Target, the negative regulator of proteolysis from Lactococcus: MIKVYYRNSCNSSKQALAWFEKYNIDVEKLKINKITKTELIKTLSLSDKGLKEIVKRSNKANSKAMKQITSLKEMSFNDGITTLLEHPSLLQTPIILEGDKFLVGYNADEIRQFLPPEYRRKALR

Starting binder, a 114-residue nanobody (VHH): QVQLVESGGGLVQAEGSLRLSCLVSGDVLDLNNIGWYRQAPGKQREFVARIVIDTYIKYADSVRGRFTISKDNSKKTLYLQMGSLQPEDTAVYYCRLGRWNSYWGQGTQVTVSS

Backbone model:
């Protein structure tokens, strides 16, 4: 089952959810504040990068969020995870997970990794 | 500031074993989001194994069951125990630490002869 952690005020979240709806793909929609430590660690386990991949970009954060993000840069990895769980508003949305597949943010090309095999065969006809 | 130094590479016969070490120095508070990558000649660098946090470990499919990643926090050292080595495991093996940015070691050569 595809999980989509989202935020209502996020255009990238809206784009991703609309994309899944357009292709008639069932997903589990979860507000970002419902993300668990297990799911956050799973997201990071699939990434070749660090915390910066799953945190809002600095140009998309207000001044309060910018201060919190600056603090994250100086933390241990474990403390960074704890901070993000306490302040999920710092996370980049959507976070999309299915097995070994993941996507953080919306990307029209990369989101295609979530197309089911039977749909891909139909689309190629 | 943060430095990663790999060691333990060398020449080994097929089906043999090697243990790689990665010594982490500098201002590092924990040995999490730390792992191994490898690069064979003419190929892209590929993921091998990672300790994400504490005991949450991920392996590439090609090495699962043959390689074991571990760490010793008191020695600030990451290990890769490689068993059942095959010629396709021949590569330069790199240690990587992920924080806000990534830090990489210089690599250690592993050569598996048939």
């Amino acid at each position: 089952m595809i999980k989509v952690y989202y935020r209502n005020s996020c255009n990238s979240s809206k784009q991703a959810l609309a994309w899944f709806e357009k292709y008639n793909i069932d997903v589990e929609k979860l507000k970002i504040n419902k993300i668990t430590k297990t799911e956050l660690i799973k997201t990071l386990s699939l990434s070749d990068k660090g915390l910066k991949e799953i945190v809002k970009r600095s140009n998309k954060a207000n001044s309060k969020a910018m201060k919190q993000i600056t603090s994250l840069k100086e933390m241990s990895f474990n403390d960074g995870i704890t901070t993000l769980l306490e302040h999920p508003s710092l996370l980049q949305t959507p976070i999309i997970l299915e097995g070994d597949k993941f996507l953080v943010g919306y990307n029209a090309d990369e989101i295609r990794q979530f197309l089911p095999p039977e749909y891909r065969r139909k689309a190629l006809r | 500031q943060v430095q990663l130094v790999e060691s333990g590479g060398g020449l080994v016969q097929a089906e043999g074993s090697l243990r790689l070490s990665c010594l982490v120095s500098g201002d590092v508070l924990d040995l999490n989001n730390i792992g191994w990558y490898r690069q064979a000649p003419g190929k892209q660098r590929e993921f091998v194994a990672r300790i994400v946090i504490d005991t949450y470990i991920k392996y590439a499919d090609s090495v699962r069951g043959r390689f074991t990643i571990s760490k010793d926090n008191s020695k600030k050292t990451l290990y890769l125990q490689m068993g059942s080595l095959q010629p396709e495991d021949t590569a330069v093996y790199y240690c990587r630490l992920g924080r806000w940015n990534s830090y990489w070691g210089q690599g250690t050569q592993v050569t598996v002869s048939s």

The site comprises helices and loops from two target segments, I41 to V55 and I69 to D79. Initially, the binder's CDR1 lies against target S76 and F77, CDR2 meets target I41, S45, D48 and N78, and CDR3 extends from the target's D48 loop toward I69 and K73. Numbering is sequential along each chain, without an antibody scheme. All structures and outcomes are computed, and none has been tested experimentally. Each candidate is built on and compared with the incumbent, the best design up to that point.

## Candidate 1

For L29→K + N32→D + N33→D + G98→L, the predicted verdict is a gain. In CDR1, K29 trades leucine's contact with target S76 for a salt bridge to D79. Both aspartates stay against target F77, and D32 adds a hydrogen bond to the target's N78 backbone. In CDR3, L98 covers target D48, K49 and G50, whereas glycine only grazes F77.

Binder R50 and K58 gain bonds to the target backbone, while binder Y37 and R50 lose their interactions with target D48. No single change can be credited, and all four are carried forward.

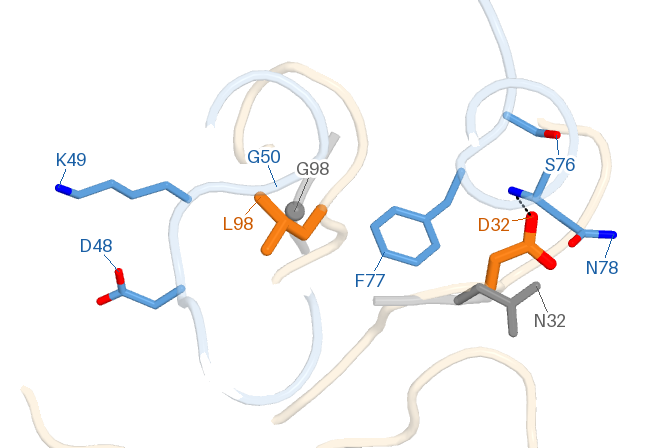
N32→D and G98→L near target D48, K49, G50, F77 and N78, with old side chains gray, new ones orange and target residues blue. Dashes in these pictures mark polar contacts in a single prediction; only those that persist from model to model count as bonds in the text.

## Candidate 2

W100→D probably impairs binding severely, according to the prediction. This CDR3 tryptophan rests among target L51, K52, V55, I69, L72 and K73, and with aspartate the binder cannot be reliably placed. A small, charged group is presumably a poor match for these aliphatic side chains and lysine stems. W100 is retained.

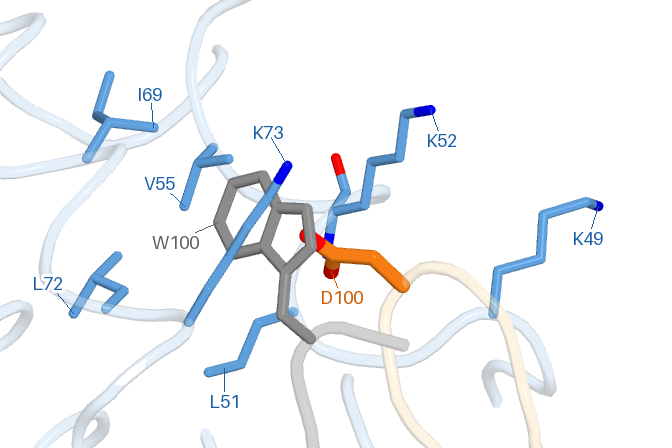
W100→D with target L51, K52, V55, I69, L72 and K73.

## Candidate 3

Swapped into the incumbent, R99→F impairs predicted binding. The CDR3 backbone keeps its hydrogen bond to target L51, and the ring adds contacts with L51, M75, S76 and F77. However, binder K29 loses its salt bridge, and binder I53 leaves target N78 and I81. These losses may outweigh the added packing, and R99 stays.

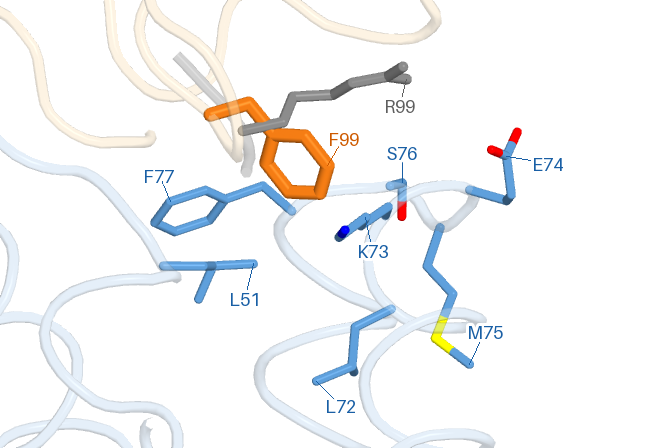
R99→F with target L51, M75, S76 and F77.

## Candidate 4

After V52→I + I53→D + R96→Y + R99→L, modelled binding deteriorates sharply. In CDR2, I52 adds contact with target I41, while D53 exchanges largely nonpolar packing for a salt bridge to target K37 and a hydrogen bond to N78. In CDR3, L99 preserves the backbone bond to target L51, but Y96 loses arginine's bond to the target's D48 backbone. Binder K29 and K58 also lose polar contacts. The damage cannot be apportioned, and the set is discarded.

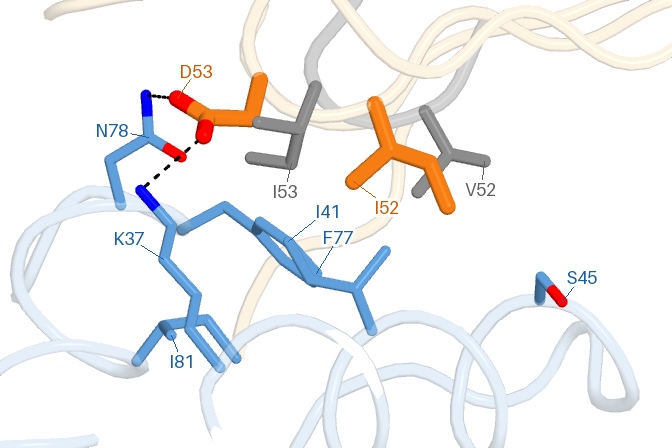
I53→D and V52→I with target K37, I41, S45, F77 and N78.

## Candidate 5

Given I53→T, binding is expected to improve. The smaller CDR2 side chain still touches target I41 and F77 but releases N78 and I81. Binder D30 gains hydrogen bonds to target S76 and N78, and binder K29 settles against D79, although binder D32 and R99 lose bonds to the target backbone. Threonine may preserve the useful branched shape while leaving CDR1 room to engage. This candidate becomes the incumbent.

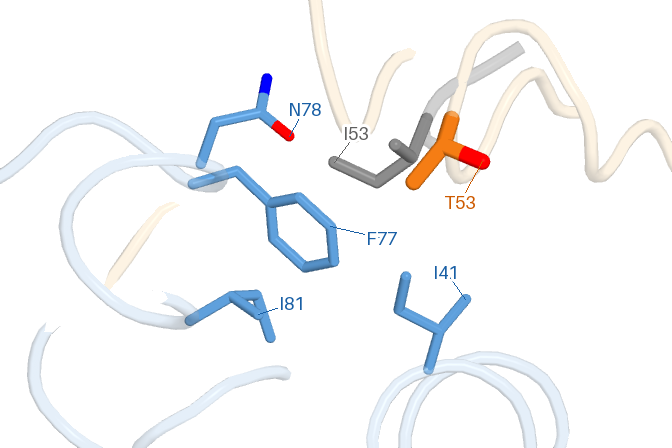
I53→T with target I41, F77, N78 and I81.

## Candidate 6

For D30→G + D32→M + L98→H + W100→E, the computed verdict is a large loss. The changes remove the CDR1 side chains that bond to target S76 and N78, replace the leucine over target K49 and G50, and put an acid in place of the CDR3 tryptophan. No dependable model of the complex emerges. The resemblance to candidate 2 makes E100 a suspect, though it is not isolated here. None is kept.

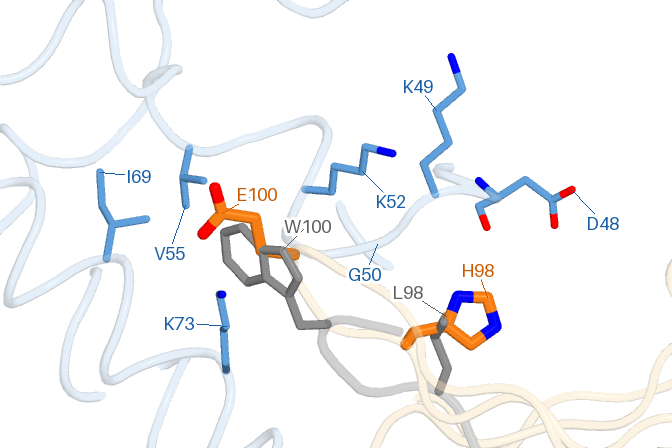
W100→E and L98→H with target K49, G50, K52, V55, I69 and K73.

## Candidate 7

D30→S is predicted to impair binding. The CDR1 aspartate hydrogen-bonds to target S76 and N78, whereas serine only brushes S76. It is probably too short to bridge the pair as a carboxylate can. The incumbent keeps D30.

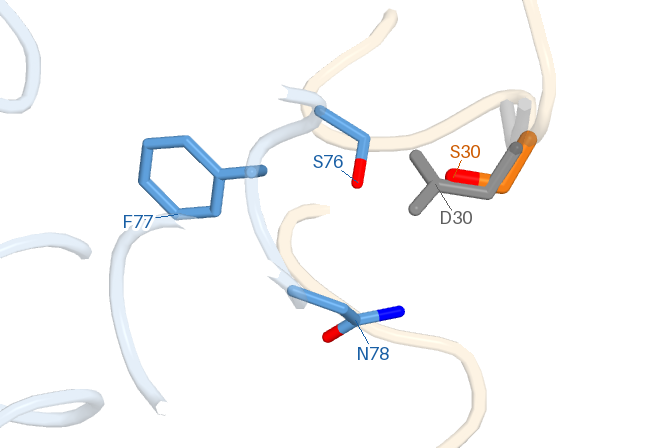
D30→S with target S76, F77 and N78.

## Candidate 8

Introduced into the incumbent, R96→G greatly weakens modelled binding. Removing this CDR3 side chain eliminates its hydrogen bond to the target's D48 backbone, and binder L98 slips away from target G50. New contacts from binder Y37 and R99 do not compensate. Arginine likely anchors CDR3 to the target loop, and glycine may also add unwanted flexibility. R96 is retained.

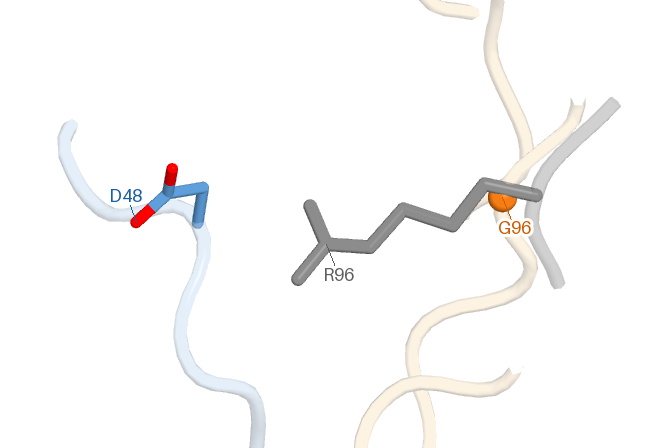
R96→G with target D48.

## Candidate 9

After L98→E, predicted binding deteriorates markedly. Glutamate hydrogen-bonds to the target's G50 backbone but gives up contact with K49, and binder D30 detaches from target N78. Partly burying a negative charge near target D48 plausibly costs more than the new bond returns. Leucine stays.

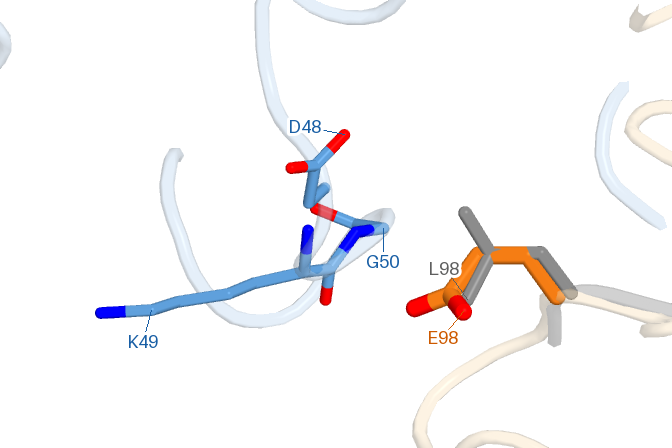
L98→E with target D48, K49 and G50.

## Candidate 10

Given K29→R, expected binding is essentially unaltered. Arginine maintains the CDR1 salt bridge to target D79, although lysine's close packing there is lost. Either positive side chain appears adequate, and the incumbent keeps K29.

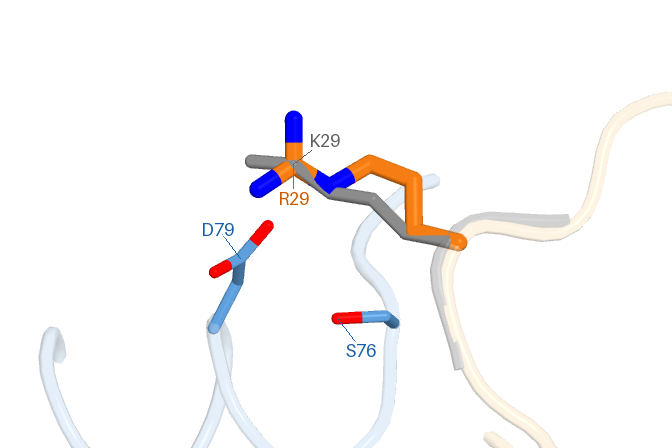
K29→R with target S76 and D79.

## Candidate 11

For R96→S, the predicted verdict is a heavy loss. The bond to the target's D48 backbone disappears again, along with binder K29's salt bridge and binder D30's bond to target S76. Since serine fares as poorly as glycine, the missing reach and hydrogen-bond donors of arginine are a likelier explanation than flexibility alone. The change is dropped.

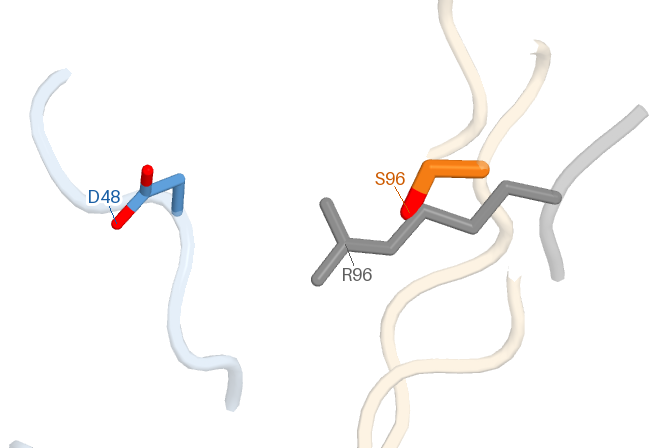
R96→S with target D48.

## Candidate 12

D33→N probably makes little difference to modelled binding. Restoring the starting asparagine preserves this CDR1 position's contact with target F77. Nearby, binder D32 moves against target N78 as binder D30 lets go of it. The charge at position 33 thus seems dispensable in this background, though D33 remains in the incumbent.

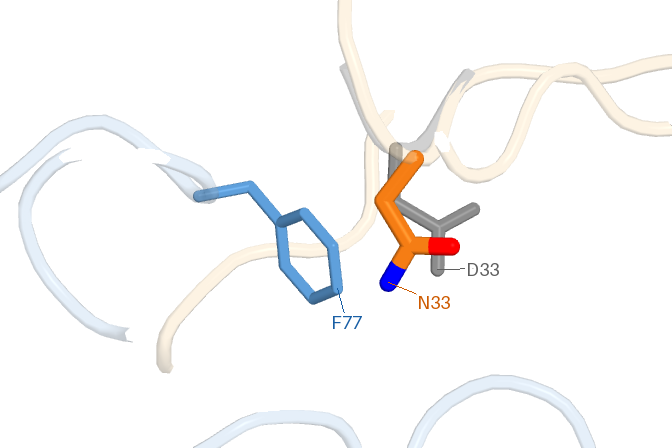
D33→N with target F77.

## Candidate 13

Placed in the incumbent, D30→E leaves predicted binding about the same. Glutamate keeps the hydrogen bonds to target S76 and N78 and also reaches the N78 backbone. Possibly offsetting this, binder K29 loses its salt bridge and binder N101 its bond to target K52. Together with the serine result, this suggests that the carboxylate matters more than its exact reach. D30 stays.

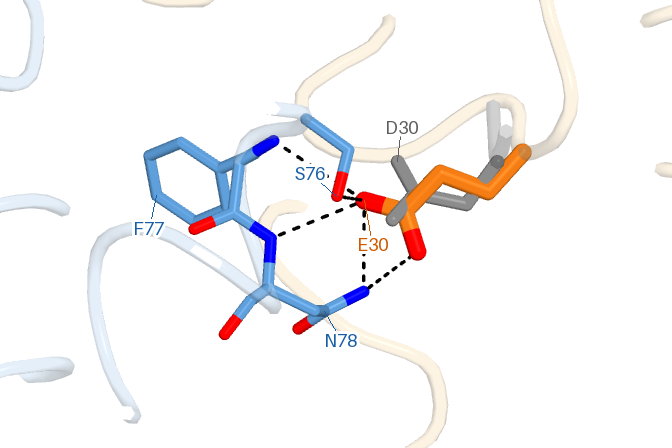
D30→E with target S76, F77 and N78.

## Candidate 14

After D33→Q + R50→Y + Y56→V + L98→I, computed binding deteriorates greatly. Binder Q33 still meets target F77, and I98 moves from target K49 and G50 to L44 and F77. In CDR2, Y50 forfeits arginine's bonds to the backbone of target L44, S45 and S47, while V56 loses tyrosine's hold on target I41, K42 and S45. This CDR2 disengagement is a plausible cause, but the changes are not separated. All are discarded.

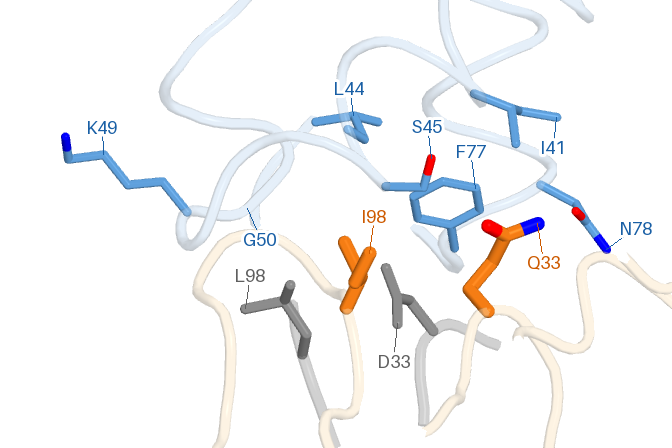
L98→I and D33→Q with target L44, K49, G50 and F77.

## Candidate 15

Given D32→S, binding is expected to remain comparable. Serine stays against target F77 but lacks aspartate's hydrogen bond to N78. That bond apparently contributes little, so a small polar residue may suffice at this CDR1 position. The incumbent is unchanged.

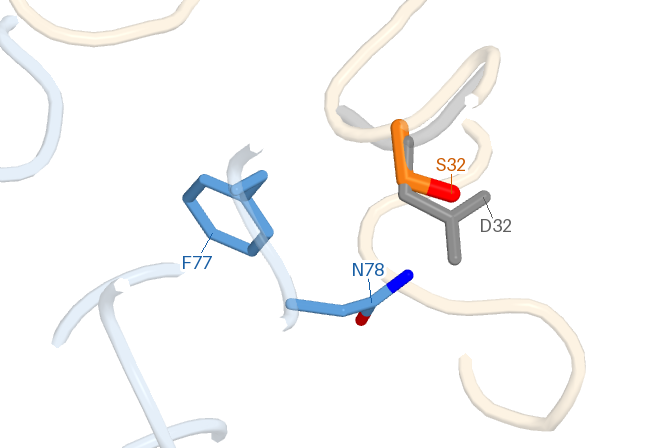
D32→S with target F77 and N78.

## Candidate 16

For D33→T + R50→Y + V52→D + R99→Y, the modelled verdict is a large loss. The binder's placement is too uncertain for new contacts to be assigned. Removing the backbone-binding R50 could be responsible, as could putting a charge where binder V52 touches target S45 and F77. Effects from binder positions 33 and 99, previously against target F77 and S76 respectively, cannot be excluded. The incumbent stands.

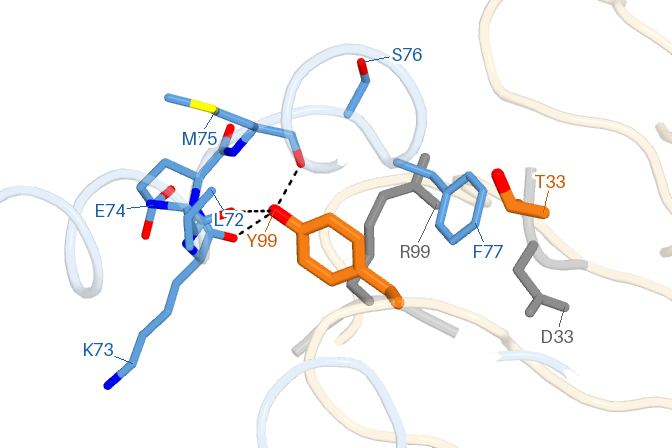
R99→Y and D33→T with target M75, S76 and F77.

## Candidate 17

D30→E + D32→W + Y56→F + R96→I is predicted to impair binding severely. The binder shifts, with E30 against target S76 and the bulky W32 contacting target L44, M75, S76 and F77. Binder F56 lacks the hydroxyl for a hydrogen bond and touches only target S45, while I96 makes no lasting contact. Losing R96 could suffice, judging from candidates 8 and 11, although the other changes may contribute. None is carried forward.

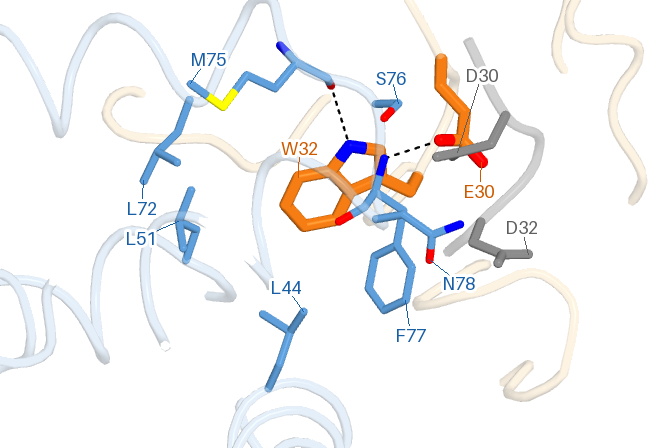
D32→W and D30→E with target L44, M75, S76, F77 and N78.

## Candidate 18

Swapped into the incumbent, D30→I + D33→S + V52→P + Y56→F strongly reduces predicted binding. The binder is again repositioned. Its S33 remains against target F77, but I30 and F56 disengage, and P52 only skims target N78 instead of resting on S45 and F77. Binder R96 gains bonds to the target's L44 and S45 backbone. Proline may distort CDR2 while isoleucine removes CDR1 hydrogen bonds, but their shares are unknown. The set is rejected.

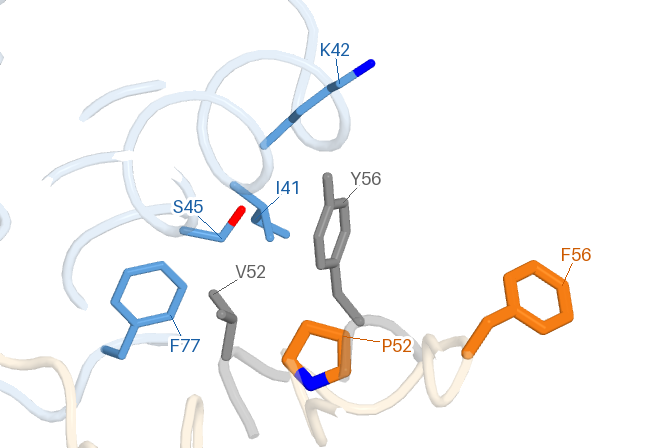
V52→P and Y56→F with target I41, K42, S45 and F77.

## Candidate 19

After K58→F, modelled binding remains comparable. The ring stays against target S45 without lysine's hydrogen bond to its backbone. Binder Y56 also loses its S45 contacts, while binder R99 regains the backbone bond to target L51. The lost CDR2 interactions appear either minor or compensated, and K58 is retained.

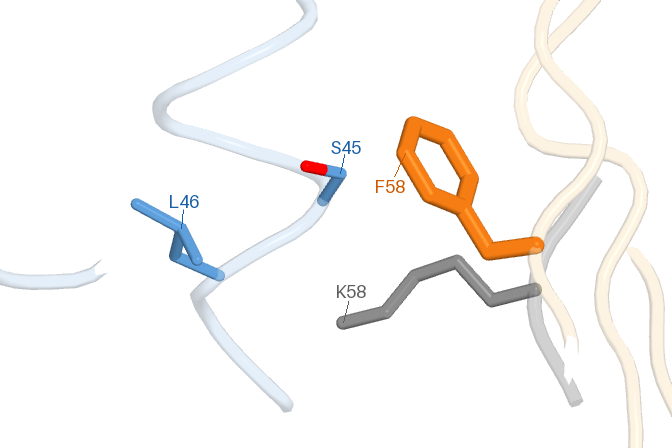
K58→F with target S45 and L46.

## Final design and target preferences

The best design overall is candidate 5: QVQLVESGGGLVQAEGSLRLSCLVSGDVKDLDDIGWYRQAPGKQREFVARIVTDTYIKYADSVRGRFTISKDNSKKTLYLQMGSLQPEDTAVYYCRLLRWNSYWGQGTQVTVSS

It carries L29→K + N32→D + N33→D + I53→T + G98→L. Its predicted binding is far better than that of the starting design, and its interface is modelled with moderate confidence.

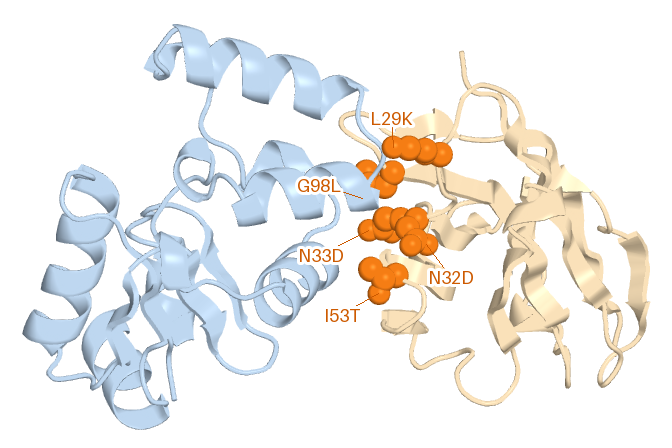
The final complex, with the target pale blue, the binder pale orange and side chains that differ from the start as orange spheres.

The predictions favor three CDR3 features most clearly: tryptophan at 100 for the nonpolar patch around target L51, V55, I69 and L72, arginine at 96 to reach the target's D48 backbone, and leucine at 98 over target K49 and G50. In CDR1, they favor a carboxylate at 30, from either aspartate or glutamate, to bridge target S76 and N78. Lysine and arginine serve equally at binder position 29, opposite target D79, while positions 32 and 33 accept the small polar residues tried singly against target F77.

In CDR2, threonine is preferred to isoleucine at 53, and position 58 tolerates phenylalanine. Keeping binder R50, V52 and Y56 along the target helix bearing I41 and S45 looks prudent, although that evidence comes only from combined changes. The predictions argue against acids at binder positions 98 and 100, short side chains at 96, serine at 30 and phenylalanine at 99. They favor preserving the contacts of all three loops over adding local packing at the expense of another loop.